The target is a DUF1257 domain-containing protein from Cyanobacteriota.

Target sequence: MSHFSTLRTKISNAEILKTSLSDLGLTVKTNADVRGYNGQRLRADIVAQLEGEYDLGWSENSDGTYDLIADLWGVAKKHNQTELINSINQKYAVNKTLAEAKQRGLENANVKLVVQ

Starting antibody Fv, numbered sequentially along each chain: VH: QVQLVQSGAEVKKPGSSVKVSCKASGGIISDLQISWVRQAPGQGLEWMGWILPRRGIINYAQKFQGRVIITADESSNTAYMELNSLKSEDTAVYYCAKNEEGWLGLGGIEIFNAFDIWGQGTMVTVSS VL: DIVLTQTPLSLPVSLGDQASISCRSSQSLLFFGYLNVLHWYLQKPGQSPKLLIYKASDRASGVPDRFSGSGSGTDFTLKISRVEAEDLGVYFCSQSLDPSQITFGAGTKLELK

Folding the sequences together gives this model.
């Protein structure tokens, strides 16, 4: 009996997601199992290990976006699920913005060098 | 738009099995979350389980665990529900239905699972 | 399992009446602290169920605005401001808080007096 479910997300950058999870102090694994109810497991591309018996996972769709995969009921038993997921989304958005700003800065610097 | 078309009515003897099909059009079965819901004559609705083929996730209602097998075949774009060890109490109309998937946006969950598209139903009669 | 109790089980009306149907859950249906995962369906005679209201209060596409859903947590209400003949049938509430244990209320038959 599986208790796993999915939420579609707009996350599309695996490296930024992994960085964001690490910034929040979570243990990150790749190509690993997500722990679910009664010892059930499901493979995901990116896994955030949580205290207790449940994890959060993310797996890429064909369009480059990631699904969040978890036993969300099980996660909620030990964690404030809302706060946890909101913190991940917020950190991802901040890190994505910082990465985009850095890239624009590098592009501007390269343009100045070429003009010189 | 997604449409779900089910196989025709069946008459079965107790102890046998039935396999009902649910063919999708307007969408790819592997991207759909398909539930099976039954309704005995004059009775309410009873959820049996769902499958999301793209993730290999299958959830069965506890009542049907061990008797129901839900599958999907991507080549035929069809989901199946097989119910084993039939009893007269299994006489019902069996529906497949598509769940609307949940989305997690920056402001929270935008949509959460509801059965937005239903097949026409398949009557299964179990009698001796 | 989360039990949904609908009242009344039968609701006789005249056309043009306001109708009100209750669904009470054995547990809070709030997901993420704000999202009520409670849905309403109408099954007309001889037809498949159709989604009317999702997330307690959001009308599905094509559903007239005489249908409204309200409530939060454990108590939910479906209202029809002016009943029309096409509204007759059986109304079911359903919850999907735990997607491995989806349940339905027993139904409320809306019928003419």

All structures and binding outcomes here are computer predictions, not measurements.

The first step is heavy-chain R55K in CDR-H2. Arg55 rests against target Ser59 and Ile69, hydrogen-bonds to Asn61 and the Glu60 backbone, and forms a salt bridge with Asp67. The variant's predicted affinity comes out far behind the starting design. Lysine keeps the salt bridge and the Asn61 bond but loses the Glu60 bond. Positive charge alone seems insufficient, and a flat group with several hydrogen-bond donors may fit better than a lone amine.

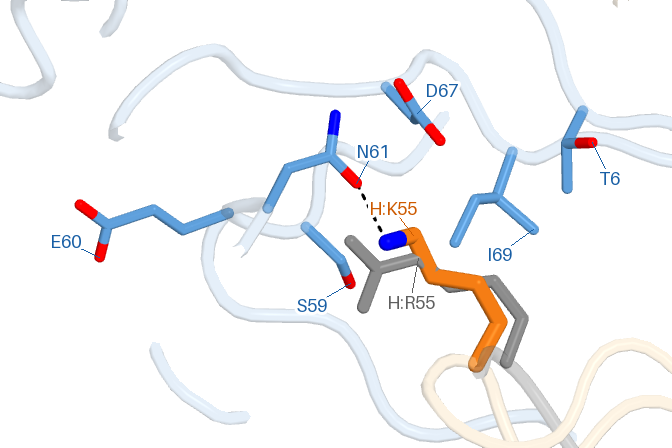
Heavy-chain R55K, with the old side chain in gray, the new one in orange, and target residues including Ser59, Glu60, Asn61 and Asp67 in blue. These views use one predicted model apiece and draw its polar contacts as dashes; the text follows the consensus of the predictions, so the two can differ.

Heavy-chain E101Q+G102E alters CDR-H3, where Glu101 forms a salt bridge with target Arg8 and Gly102 bonds to its backbone. For binding, the pair is predicted to be strongly detrimental. No reliable pose emerges, so the cause could be the displaced charge, the loss of glycine, or both.

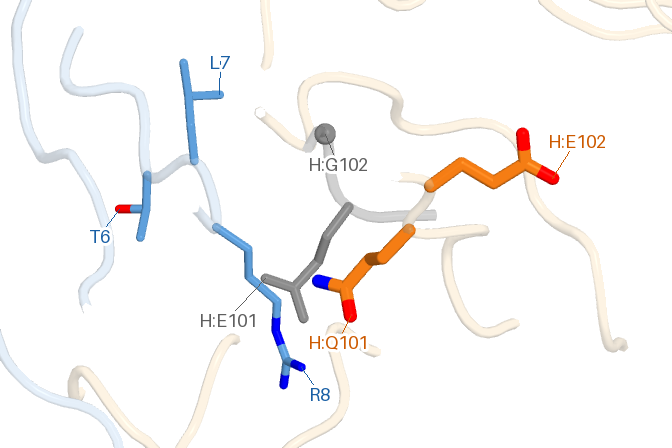
Heavy-chain E101Q+G102E near target Thr6, Leu7 and Arg8.

The next step combines heavy-chain I58S with light-chain D98H. Ile58 only grazes target Ser2, as Asp98 does target His3 and Trp73. In predicted binding, this is an improvement, and the variant becomes the current lead. Ser58 remains peripheral, whereas His98 packs against Trp73 and hydrogen-bonds to it. A polar ring plausibly suits tryptophan, although the two substitutions are not tested separately.

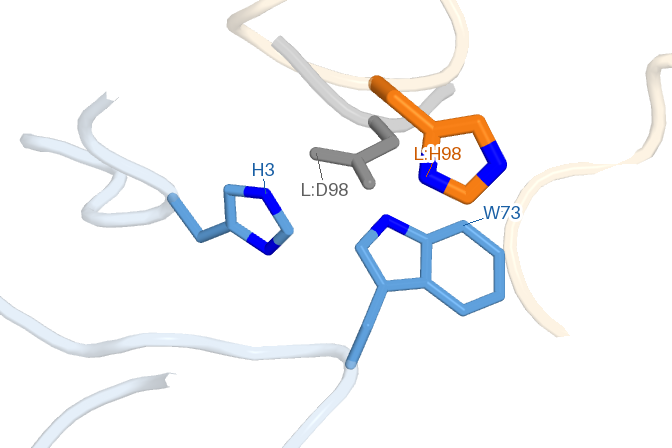
Light-chain D98H beside target His3 and Trp73.

Light-chain S100H replaces a CDR-L3 serine that skims target Met1, Ser2 and His3. The modelled interaction benefits, and the substitution is carried forward. His100 lies against Met1 and His3, suggesting that the larger side chain reaches surface that serine leaves uncovered.

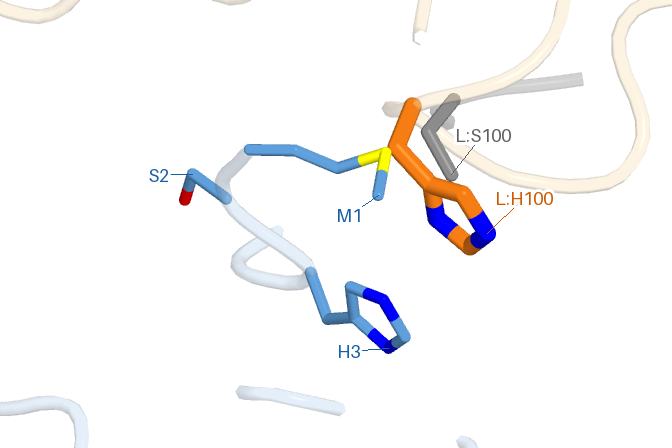
Light-chain S100H beside target Met1, Ser2 and His3.

In light-chain F31L+P99R, the outgoing Phe31 contacts target Leu72 and Trp73, and Pro99 contacts His3 and Phe4. Predicted affinity falls well behind the current lead. Arg99 bonds to the target's Phe4 backbone and reaches Ser5 and Trp73, but Leu31 loses Leu72, and light-chain Leu97 no longer packs against Trp73. Poorer hydrophobic packing or the loss of proline's rigidity could be responsible.

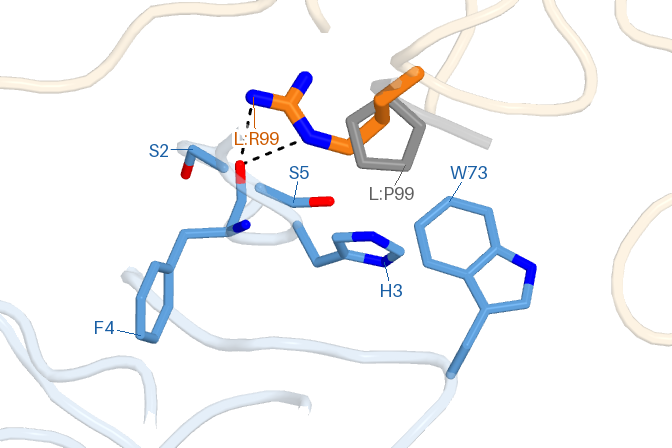
Light-chain P99R among target His3, Phe4, Ser5 and Trp73.

Heavy-chain L52T+R55H+S58I+G105H includes a return to isoleucine at position 58, beside target Ser2. Leu52 packs against target Thr6, and the Gly105 backbone bonds to Asn89. In the current lead, Arg55 touches target Thr6 and Ser59, bonds to the Ser59 and Glu60 backbones, and pairs with Asp67. The set is predicted to be beneficial and becomes the current lead.

His55 packs against target Ser59, Asp67 and Ile69 and hydrogen-bonds to Asn61 and Asp67, so a salt bridge from this position appears dispensable. Thr52 and Ile58 make little contact, His105 keeps the backbone bond, and heavy-chain Asn59 gains bonds to target Ser2 and the Phe4 backbone. No single substitution can be credited.

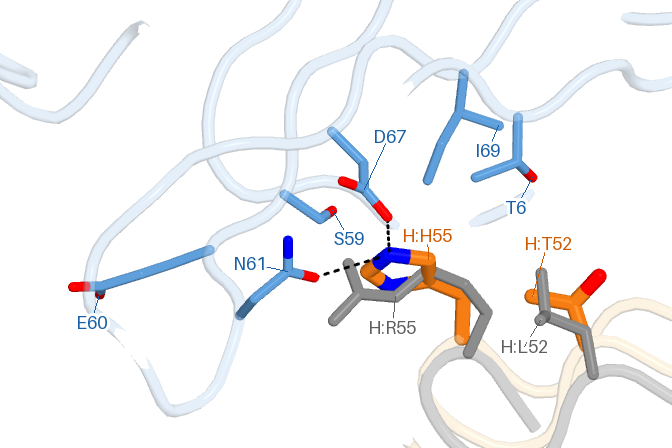
Heavy-chain R55H and L52T near target Thr6, Ser59, Asn61, Asp67 and Ile69.

Light-chain F32D replaces a CDR-L1 ring lying against target Leu72, Trp73, Ala76 and Gln81. In terms of predicted binding, this is a large setback. Asp32 gives up those contacts for packing and a hydrogen bond with Thr82, probably poor compensation for uncovering a largely hydrophobic patch.

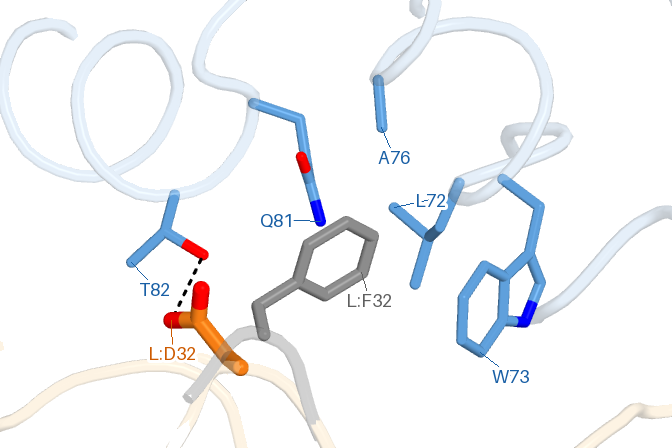
Light-chain F32D near target Leu72, Trp73, Ala76, Gln81 and Thr82.

Heavy-chain I58T+G102H+L104F+I109L follows. Ile58 brushes target Ser2, while Gly102 and Leu104 bond to the Arg8 backbone. Leu104 also contacts target Thr9, Ile85 and Asn89, and Ile109 contacts Leu7 and Ile85. The computed interaction suffers badly. These contacts persist, with His102 adding target Leu7 and Phe104 adding Asn86, but the backbone bond from heavy-chain His105 to Asn89 disappears. The extra bulk may shift the loop.

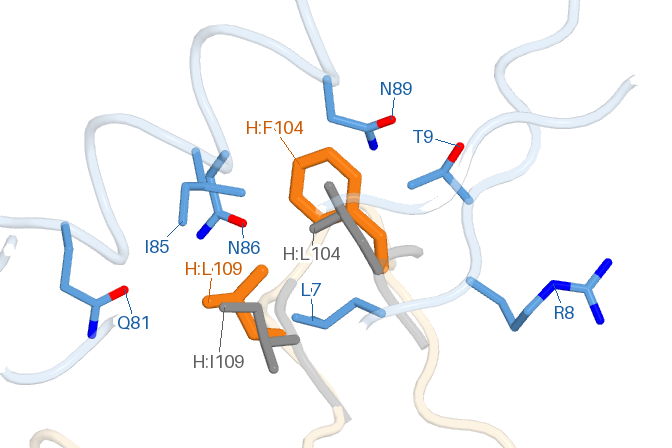
Heavy-chain L104F and I109L near target Leu7, Thr9, Ile85, Asn86 and Asn89.

Heavy-chain I58H+I111P changes the isoleucine at the edge of target Ser2 and another that rests on Leu7. The variant's predicted affinity comes out behind the current lead. His58 stays marginal, while Pro111 scarcely reaches Leu7. Lost hydrophobic contact is a likely contributor, and proline may also constrain CDR-H3 unfavorably.

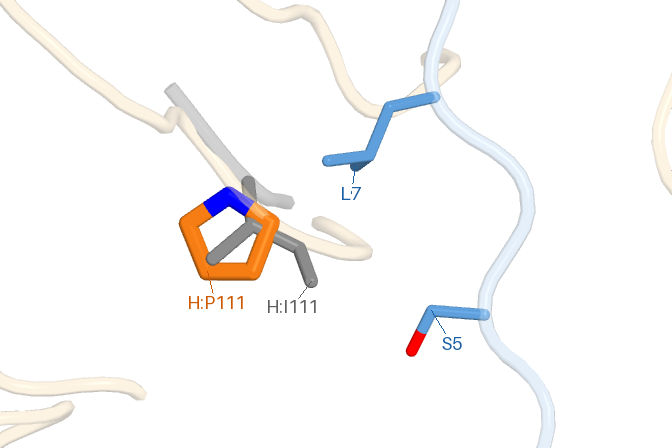
Heavy-chain I111P beside target Ser5 and Leu7.

Heavy-chain G102Y changes only the glycine that bonds to the target's Arg8 backbone. It is predicted to be highly detrimental to binding. Tyr102 retains that bond but adds no packing, and heavy-chain His105 again loses target Asn89. The loop probably depends on glycine's small size or conformational freedom.

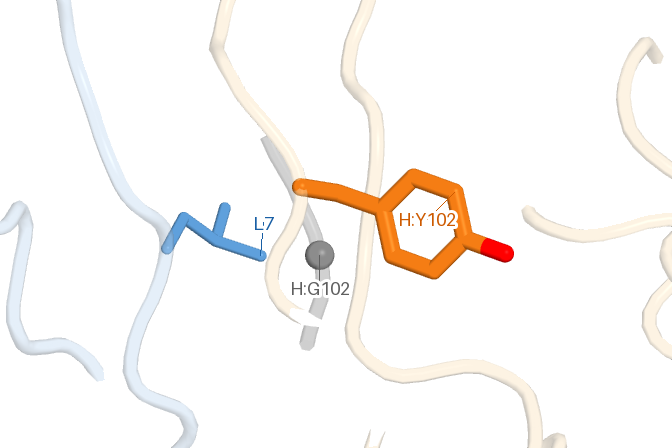
Heavy-chain G102Y beside target Leu7.

The next step joins heavy-chain E101D to light-chain H98D+P99G+H100P. Glu101 pairs with target Arg8, His98 engages Trp73, Pro99 contacts His3 and Phe4, and His100 contacts His3. Predicted binding is much poorer than in the current lead. Asp101 preserves the salt bridge and Pro100 still meets His3, but Asp98 and Gly99 hardly touch the target, and light-chain Phe32 loses Leu72 and Trp73. The damage seems to lie mainly on the light-chain side.

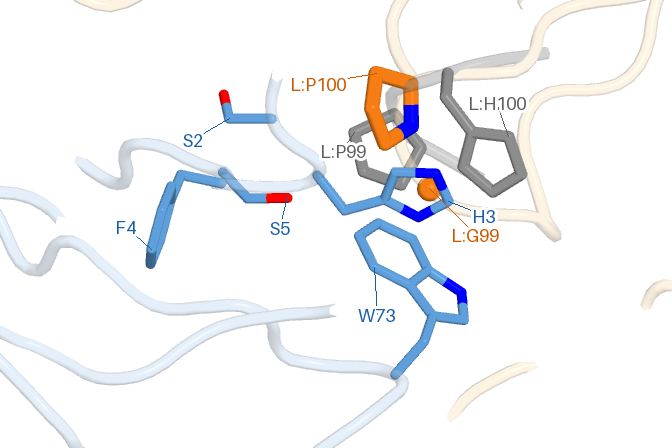
Light-chain P99G and H100P near target His3, Phe4 and Trp73.

Heavy-chain D31P+N59S+L104I is combined with light-chain P99T. The Asp31 backbone bonds to target Arg8, and Asn59 bonds to Ser2 and the Phe4 backbone. Leu104 engages target Arg8, Thr9, Ile85 and Asn89, while Pro99 lies against His3 and Phe4. The modelled interaction suffers greatly. Ile104 trades Asn89 for Leu7 and Leu68, and Thr99 bonds to the His3 backbone. However, Pro31 makes no stable contact and Ser59 bonds only to the Ser2 backbone, losses that may outweigh the gains.

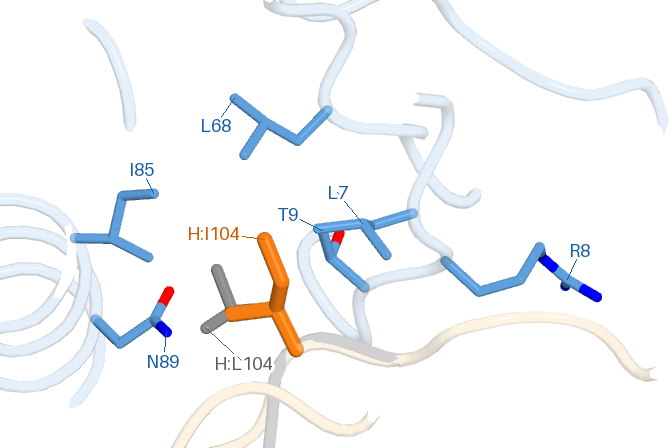
Heavy-chain L104I among target Leu7, Thr9, Leu68, Ile85 and Asn89.

Heavy-chain H55Y+N59V+G102M is paired with light-chain F32L. His55 bonds to target Asn61 and Asp67, Asn59 to Ser2 and Phe4, and Gly102 to Arg8, while Phe32 covers the patch around Trp73. Predicted affinity comes out far behind the current lead. Tyr55 loses the Asn61 bond, Val59 cannot form side-chain hydrogen bonds, and Leu32 retains only Gln81. Met102 reaches Leu7, but heavy-chain His105 once more loses Asn89. Any of these could contribute.

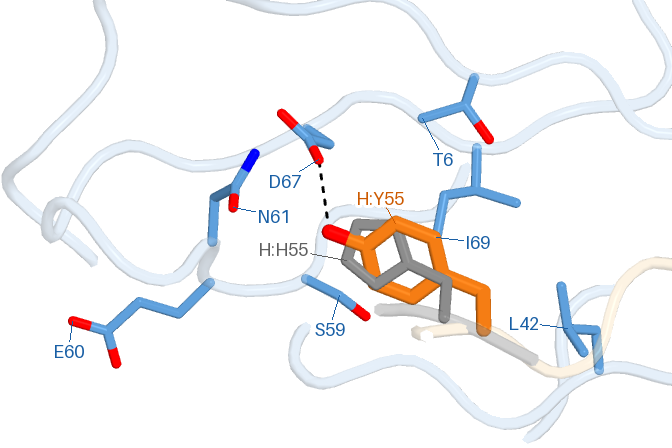
Heavy-chain H55Y near target Thr6, Ser59, Asn61, Asp67 and Ile69.

Heavy-chain N59R with light-chain H100L replaces the asparagine bonded to target Ser2 and Phe4 and the histidine resting on His3. For binding, the pair is predicted to be very unfavorable. Leu100 contacts Met1 and His3, and Arg59 keeps the Phe4 bond but loses Ser2. Heavy-chain Glu101 also loses its salt bridge with target Arg8, hinting at a disturbance beyond the substituted sites.

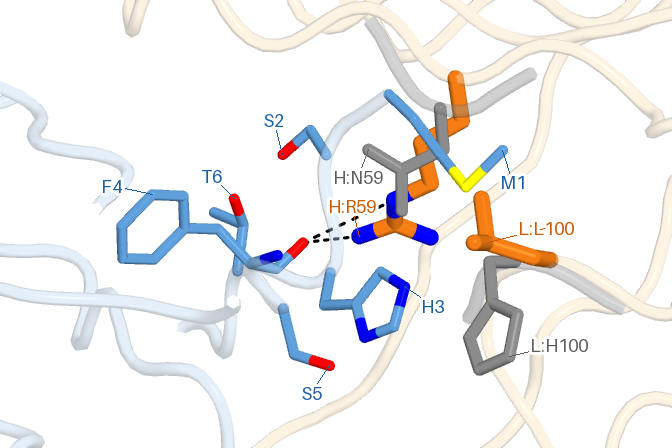
Heavy-chain N59R and light-chain H100L along target Met1 to Thr6.

Heavy-chain L106V shortens a side chain that packs against target Gln90. In predicted binding, this is neither a clear gain nor a loss, and the current lead stands. Val106 only grazes target Asn89, so the Gln90 contact seems to matter little.

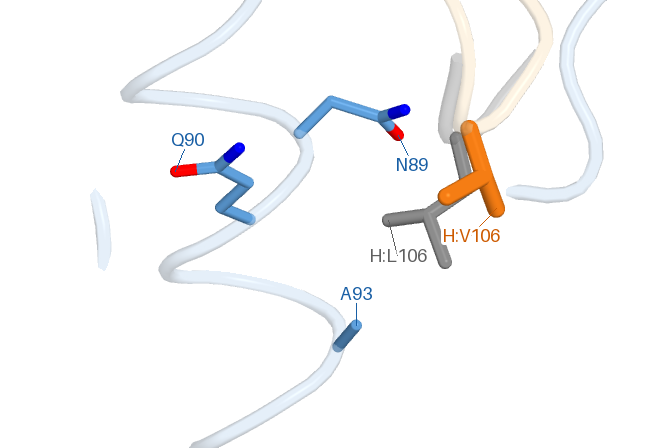
Heavy-chain L106V near target Asn89, Gln90 and Ala93.

The best design carries heavy-chain L52T+R55H+G105H and light-chain D98H+S100H. It has a confidently modelled interface and is predicted to bind far better than the starting antibody.

Final sequence: VH: QVQLVQSGAEVKKPGSSVKVSCKASGGIISDLQISWVRQAPGQGLEWMGWITPRHGIINYAQKFQGRVIITADESSNTAYMELNSLKSEDTAVYYCAKNEEGWLHLGGIEIFNAFDIWGQGTMVTVSS VL: DIVLTQTPLSLPVSLGDQASISCRSSQSLLFFGYLNVLHWYLQKPGQSPKLLIYKASDRASGVPDRFSGSGSGTDFTLKISRVEAEDLGVYFCSQSLHPHQITFGAGTKLELK

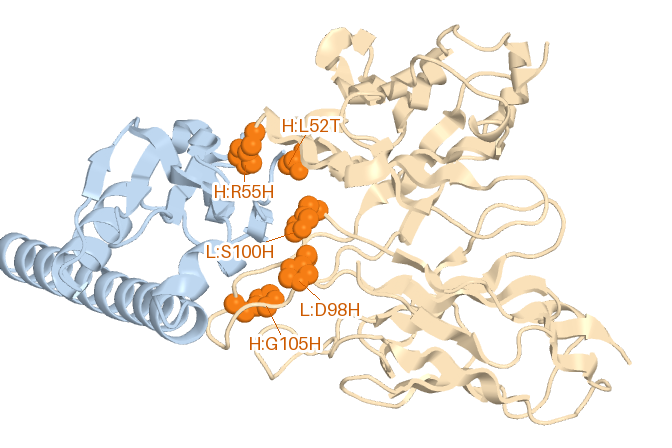
The final complex, with the target in pale blue, the antibody in pale orange, and side chains that differ from the start as orange spheres.

The predictions favor a CDR-H3 that pairs with the target's backbone at Arg8, with glycine at heavy-chain 102, an acidic residue at 101, and aliphatic side chains at 104, 109 and 111 against target Leu7 and Ile85. In CDR-H2, they favor histidine at 55 for target Asn61 and Asp67, and asparagine at 59 for Ser2 and Phe4. On the light chain, they favor rings: Phe31, Phe32 and His98 around target Trp73, and Pro99 and His100 near His3. Several of these preferences rest only on combined substitutions.

The predictions argue against bulk at heavy-chain 102, lysine at heavy-chain 55, and trading the ring at light-chain 32 for a small charged group. Heavy-chain 58 and 106 appear to contribute little.